# Substitutions in a nanobody against a hemerythrin domain

Target, a hemerythrin domain-containing protein from Glacieibacterium frigidum (possibly one domain of it): MLKEDHRAVAALFKEFKDATPARQLAIARETSAMLKVHTRIEEEIFYPEIKARIEDDMVNEAVVEHASAKDLILQIDAMTGKEELFTASVTVLSELIDHHVREEEAEMFRQAKASGTDLDALGERMEARKAELEADKAFLTTGWLTPPKPR

Starting nanobody: DVQLVESGGGSVQAGGSLRLSCAASGRTFYLLLRAWFRQAPGKEREFVVAIELIGGSTSYADSVKGRFTISVDNAKDTVYLQMNSLKPEDTAVYYCAAAAGLELGEEDFAYWGLGTQVTVSS

A model of the two together, with the target as the first chain:
Amino acid sequence: MLKEDHRAVAALFKEFKDATPARQLAIARETSAMLKVHTRIEEEIFYPEIKARIEDDMVNEAVVEHASAKDLILQIDAMTGKEELFTASVTVLSELIDHHVREEEAEMFRQAKASGTDLDALGERMEARKAELEADKAFLTTGWLTPPKPR
Amino acid sequence: DVQLVESGGGSVQAGGSLRLSCAASGRTFYLLLRAWFRQAPGKEREFVVAIELIGGSTSYADSVKGRFTISVDNAKDTVYLQMNSLKPEDTAVYYCAAAAGLELGEEDFAYWGLGTQVTVSS
Repeated sequence: MLKEDHRAVAALFKEFKDATPARQLAIARETSAMLKVHTRIEEEIFYPEIKARIEDDMVNEAVVEHASAKDLILQIDAMTGKEELFTASVTVLSELIDHHVREEEAEMFRQAKASGTDLDALGERMEARKAELEADKAFLTTGWLTPPKPR
Repeated sequence: DVQLVESGGGSVQAGGSLRLSCAASGRTFYLLLRAWFRQAPGKEREFVVAIELIGGSTSYADSVKGRFTISVDNAKDTVYLQMNSLKPEDTAVYYCAAAAGLELGEEDFAYWGLGTQVTVSS
């Protein structure tokens, strides 16, 4: 499941570069929703289950990377797609996600698998939660076309 | 992949009614704006009506206000266009479209159906 989500998002970001403006906005909304679901599942289910079984800093670093990505997602979600910085913002998000995915797949997933974690049972829990979150339109659309609050 | 499939087109006499359907399939949860456009022979495609799937807000072209009604069945992910008091001027290919934003320009819609023909005879 998690690797499939990574591949699906990567494919959308690759398409973004040559897409029409209307398709670019659709990609931004689709990837925003996918990443909101993905990061929520990782933080609620995956990371707590594996944290004690892998290197201490791996989950902590991933959570910080999630926070960085969420900040960009909030900015992009507030855009109509016509802003001067829209394309650059999505490009930077794609680079952040690519870096995060490479670190997860290169080390975290392998250590979790080697730890004896029941990945099939964990995968079933995550798929059930994914279905719930994908049915929650309020969760998926939170922040769309809403200016981000100042810090 | 997102697909939009129109149905319900046909021929009617002036003053008659038709109901068009647009069934959406695929990953559509981010496409919260749905619209109908139409194109008469030799003319540019024009906006007819749109509906926001959250909140139900609608926008109608002046030429169809009071005669056309858009509605949605969220469980079926299907949008309907009820067309009453049809005029020969309504003769066109009707296209269903979907967008991630709220702008109503033809260029703002990322997904389009193949269209369904509506012919209104005098």

## The site

Residues are numbered sequentially along each chain, not by an antibody scheme. All structures and changes in binding were computed, and none was checked by experiment.

The site was largely helical, taking in target residues between Ala22 and Met34 and between Glu134 and Thr141, plus Lys82 in a loop. In the binder's CDR1, Arg27 formed a salt bridge with target Glu30, Phe29 lay against Ala33 and Leu140, and Leu32 touched Trp144. Binder Tyr30 hydrogen-bonded to Glu30 and contacted Ala26, Arg29 and Trp144.

In CDR3, Ala100 met target Leu25 and Ala26, Leu102 met Leu145, and Ala110 met Ala22. Binder Asp108 paired with Lys82, and Tyr111 hydrogen-bonded to Arg23.

Each mutant was built from and compared with the reference, the best design up to that point.

## R27S, L32W and Y111W

With R27S, L32W and Y111W together, the modelled interface deteriorated. Binder Arg27, Leu32 and Tyr111 had engaged target Glu30, Trp144 and Arg23, respectively, but the mutant could not be placed reliably. Either the lost charge or the added bulk could have been responsible.

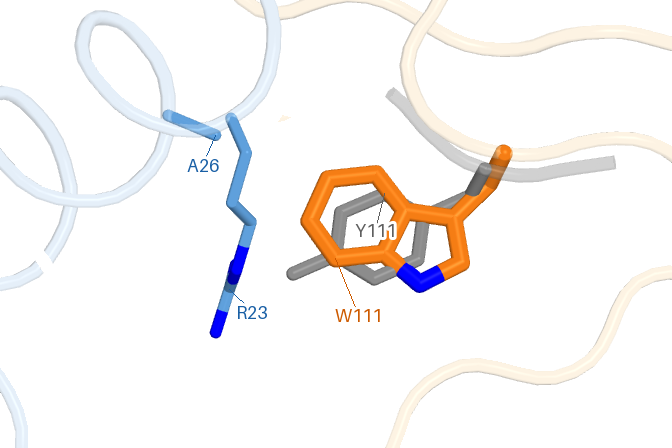
Y111W beside target Arg23 and Ala26, with the old side chain gray, the new one orange and target residues blue. The close-ups each come from a single predicted structure, whose polar contacts are dashed; the description keeps to bonds found in a majority of the models.

## A100W

A100W was expected to hurt binding. The alanine's methyl group had rested against target Leu25 and Ala26, and with tryptophan no dependable complex emerged. An indole ring may not fit so close to the helix.

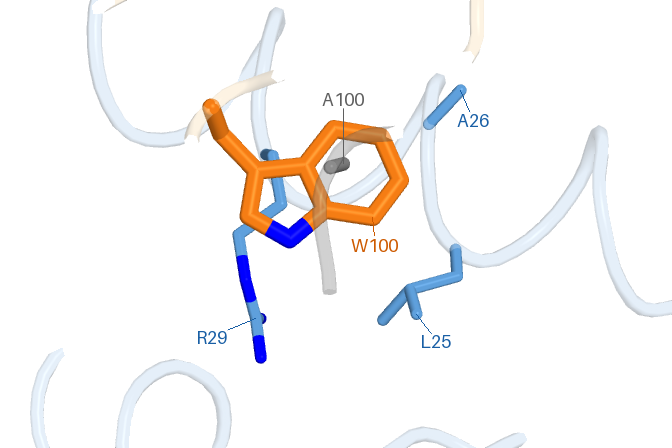
A100W with target Leu25, Ala26 and Arg29.

## F109W

The predicted effect of F109W, in CDR3, was strongly negative. Binder Phe109 had only grazed target Ala22, yet the mutant's placement became uncertain. So faint a contact does not explain the loss; the phenylalanine may have supported the loop's shape.

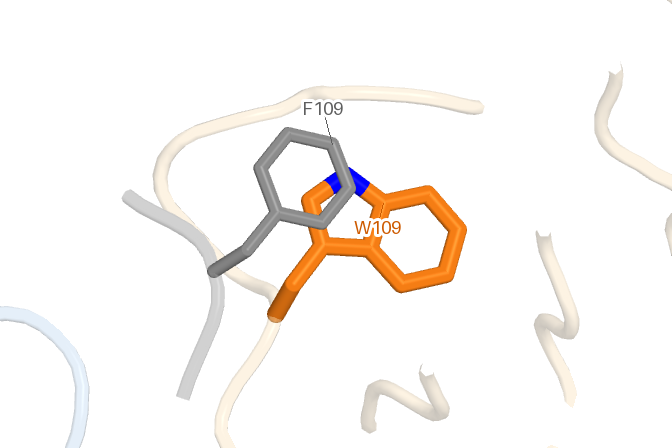
F109W, with no target residue near enough to draw.

## A100T

A100T scored below the reference. No trustworthy arrangement replaced the alanine's fit against target Leu25 and Ala26. Threonine is far smaller than tryptophan, so this position may have had little spare room even for a short branch.

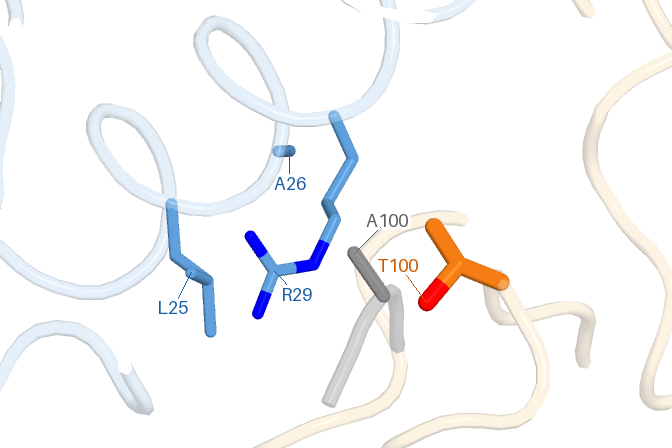
A100T with target Leu25, Ala26 and Arg29.

## A99S

A99S strengthened the modelled interaction, and this mutant became the reference. Neither alanine nor serine at this CDR3 position touched the target consistently, so contacts do not account for the gain. The hydroxyl might have steadied the base of the loop.

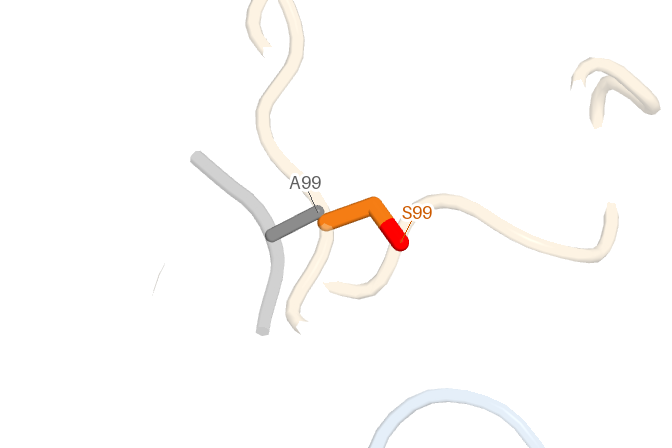
A99S, with no target residue close enough to show.

## L102K

The modelled interaction got weaker with L102K. Binder Leu102 had made a hydrophobic contact with target Leu145, whereas lysine found no lasting partner, and binder Tyr30 also left Trp144. A flexible, charged side chain was probably a poor match for that nonpolar patch.

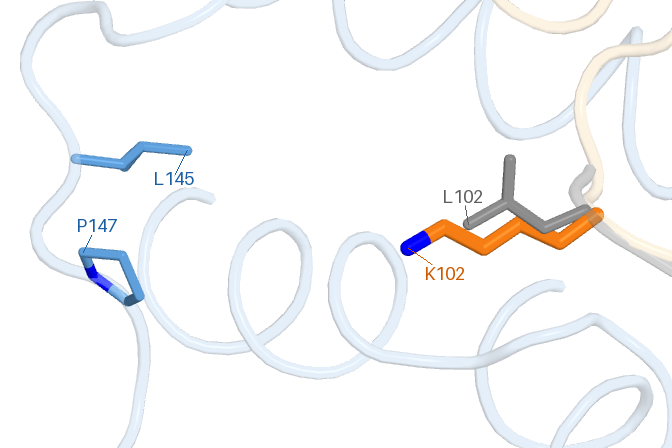
L102K near target Leu145 and Pro147.

## L32N

L32N was expected to hurt binding. In the reference, binder Leu32 leaned on target Trp144 and Leu145, but asparagine held neither. Binder Tyr30 lost Trp144 and Leu102 lost Leu145 as well, suggesting that this small hydrophobic cluster loosened with nothing to compensate.

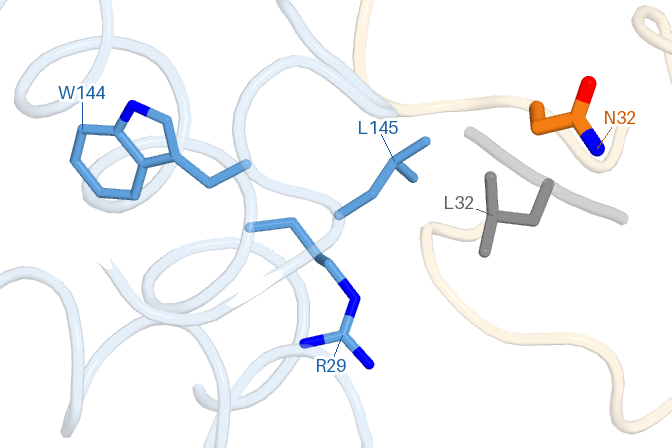
L32N with target Arg29, Trp144 and Leu145.

## F29Y

F29Y scored about level with the reference and was not kept. Tyrosine preserved the ring's contacts with target Ala33 and Leu140, while binder Arg27 picked up Met34. The extra hydroxyl seemed tolerated but brought no evident advantage.

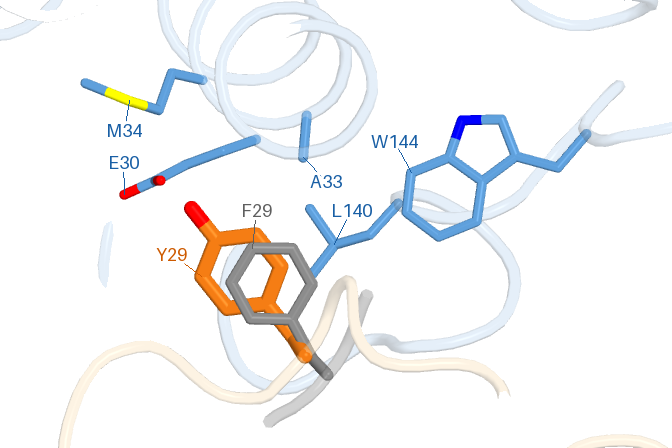
F29Y among target Glu30, Ala33, Met34, Leu140 and Trp144.

## S57G, L102K and D108E

Combining S57G, L102K and D108E had a negative predicted effect. Position 57, in CDR2, had no stable target contact before or after, and binder Glu108 retained the salt bridge to Lys82. Lysine at 102 again gave up target Leu145. Since L102K had scored lower alone, it was the likeliest cause, though the other substitutions were not isolated.

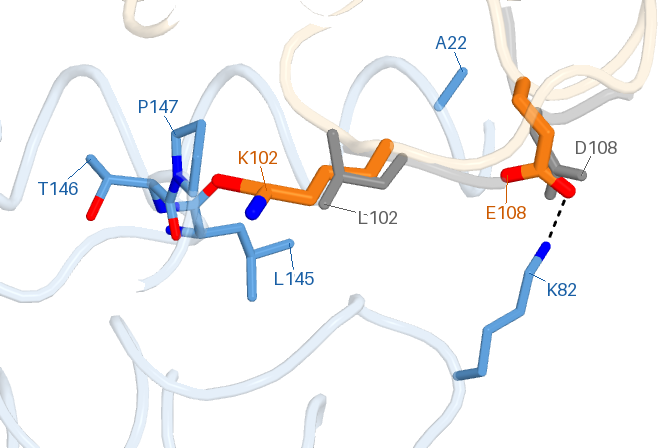
D108E and L102K with target Ala22, Lys82, Leu145, Thr146 and Pro147.

## R27I, Y30F and D108L

The modelled interface deteriorated sharply with R27I, Y30F and D108L, and the mutant had no well-defined position on the target. These substitutions removed the charges that paired with target Glu30 and Lys82, along with the hydroxyl of binder Tyr30. Nonpolar side chains cannot form salt bridges, a plausible explanation, but the individual costs could not be separated.

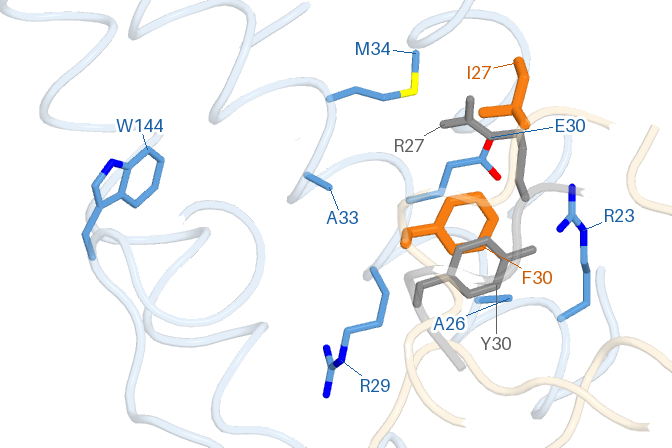
Y30F and R27I with target residues including Ala26, Arg29, Glu30 and Trp144.

## L32E, R34M and D108E

The mutant carrying L32E, R34M and D108E scored far above the reference and replaced it, with Ser99 retained. Binder Glu32 gave up the leucine's contacts with target Trp144 and Leu145. Position 34, in CDR1, had no regular target contact as arginine or methionine, and Glu108 kept the bridge to Lys82.

The new contacts appeared elsewhere. Binder Asp1, in the framework, met target Glu30 and formed a backbone hydrogen bond with it, and Arg27 gained a salt bridge to Glu134. Meanwhile binder Tyr30 lost Ala26 and Trp144, and Ala100 lost Ala26.

The nanobody may have settled slightly differently, trading hydrophobic contacts for polar ones. No single substitution could be credited. Unlike L32N, this combination showed that leaving Trp144 need not carry a net predicted cost.

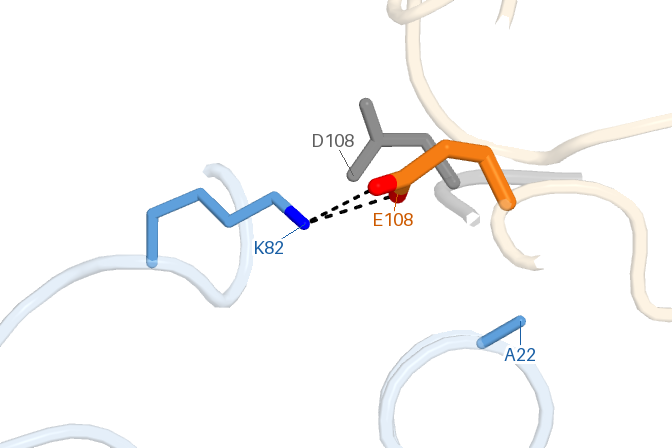
D108E with target Ala22 and Lys82.

## T28I, A100V and F109M

Together, T28I, A100V and F109M were expected to hurt binding badly. Binder Thr28 had only brushed target Lys137, Ala100 had touched Leu25, and Phe109 had skimmed Ala22; the mutant gave no reliable complex. Valine fit the pattern of larger residues faring poorly at 100, although the other changes could have contributed.

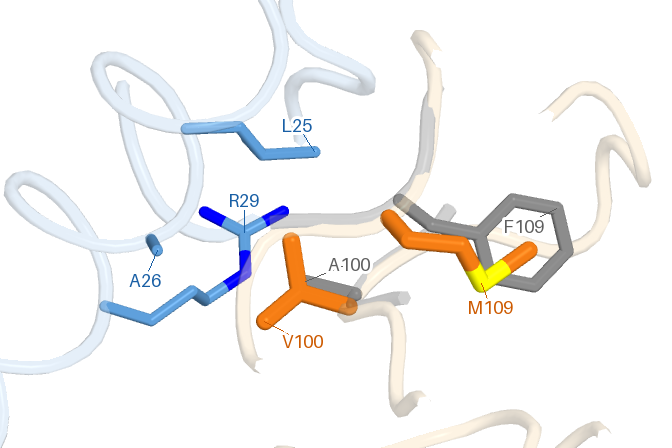
A100V and F109M with target Leu25, Ala26 and Arg29.

## Y30S

Y30S made the modelled interaction much weaker. Binder Tyr30 had lain against target Arg29 and Glu30 and hydrogen-bonded to the latter; serine kept only Arg29, probably because its hydroxyl could not reach as far.

Binder Asp1 also lost its side-by-side fit with Glu30, Arg27 lost Glu134, and Phe29 lost Lys137. Gains between binder Arg27 and Met34, Ala100 and Ala26, and Tyr111 and Arg23 did not make up the difference.

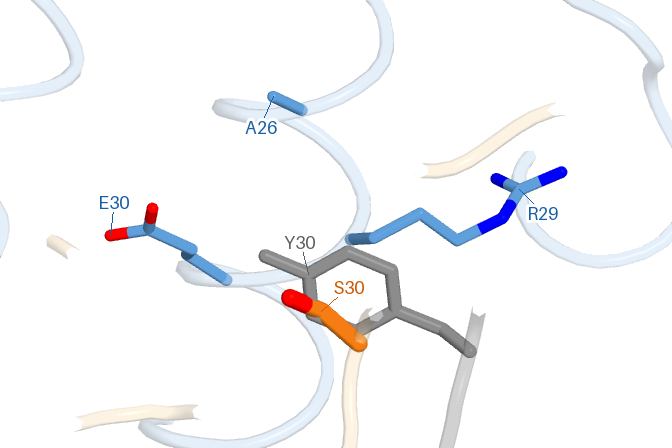
Y30S with target Ala26, Arg29 and Glu30.

## Y30T, F109W and Y111F

The Y30T, F109W and Y111F mutant scored far below the reference, and its placement was unresolved. Binder Tyr30 had engaged target Arg29 and Glu30, Tyr111 had contacted Ala26, and Phe109 had lain at the edge of Ala22. Shortening residue 30 and introducing F109W had each been very costly alone, so little could be inferred about Y111F.

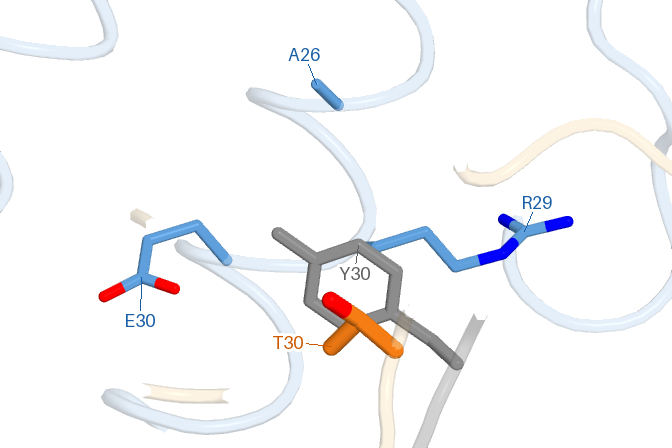
Y30T with target Ala26, Arg29 and Glu30.

## Y30H

Y30H had a large negative predicted effect. Histidine still touched target Arg29 and Glu30 but lacked the hydrogen bond. Binder Asp1 drew back from Glu30, and the salt bridges from Arg27 to Glu134 and from framework Asp77 to Lys137 disappeared, although Arg27 gained Met34 and Tyr111 bonded to Arg23. A ring alone was apparently insufficient: tyrosine's long-reaching hydroxyl may have helped position the whole binder.

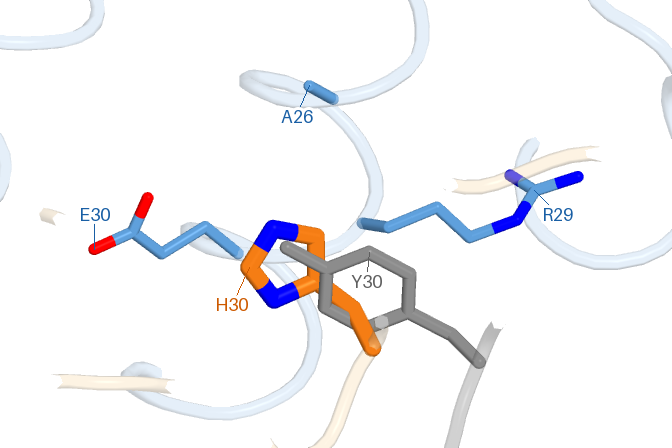
Y30H with target Ala26, Arg29 and Glu30.

## F29Q

With F29Q, the modelled interface deteriorated greatly. Binder Phe29 had nestled among target Ala33, Lys137, Leu140 and Thr141, and glutamine kept only Leu140. Binder Asp1 eased away from Glu30 and Asp77 lost Lys137, while Arg27 gained Met34, Tyr30 gained Ala26, and Tyr111 bonded to Arg23. Given the earlier tolerance of tyrosine, this mostly nonpolar surface appeared to favor an aromatic ring over a flexible amide.

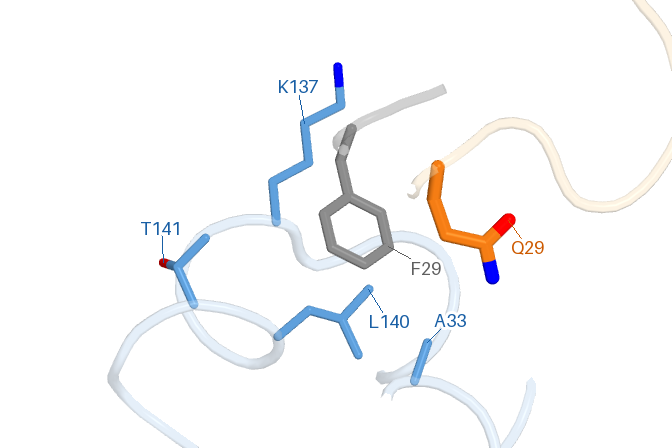
F29Q with target Ala33, Lys137, Leu140 and Thr141.

## The final design

The best design overall carried L32E, R34M, A99S and D108E. It scored far above the start, and its interface was predicted with confidence.

Final nanobody: DVQLVESGGGSVQAGGSLRLSCAASGRTFYLELMAWFRQAPGKEREFVVAIELIGGSTSYADSVKGRFTISVDNAKDTVYLQMNSLKPEDTAVYYCAASAGLELGEEEFAYWGLGTQVTVSS

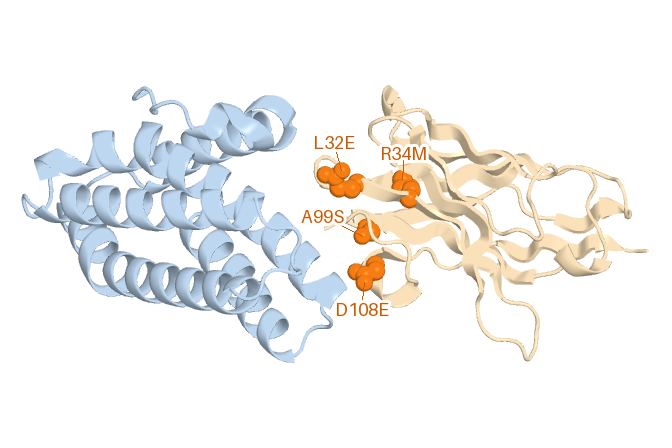
The final complex, with the target pale blue, the binder pale orange and side chains that differ from the start as orange spheres.

## What this target wants from a binder

The predictions favor an interface centered on CDR1. Binder position 29 wants an aromatic ring against target Ala33, Lys137, Leu140 and Thr141. Position 30 wants tyrosine, which both contacted Arg29 and hydrogen-bonded to Glu30.

They also favor complementary charges around those rings: binder Arg27 with target Glu30 and Glu134, Asp77 with Lys137, and an acid at 108 with Lys82. Binder Asp1 paired with Arg23, though it also sat near the like charge of Glu30. None of these charged residues was changed alone, so their individual importance is less certain.

In CDR3, the models favor serine at 99, a small alanine at 100 against target Leu25, and keeping Phe109, while Ala110 and Tyr111 covered target Ala22 and Ala26. Glu32, Met34 and Glu108 are supported only as a set. The changes to avoid are larger side chains at 100, tryptophan at 109, lysine at 102, asparagine at 32 on its own, shorter residues at 30 and loss of the ring at 29.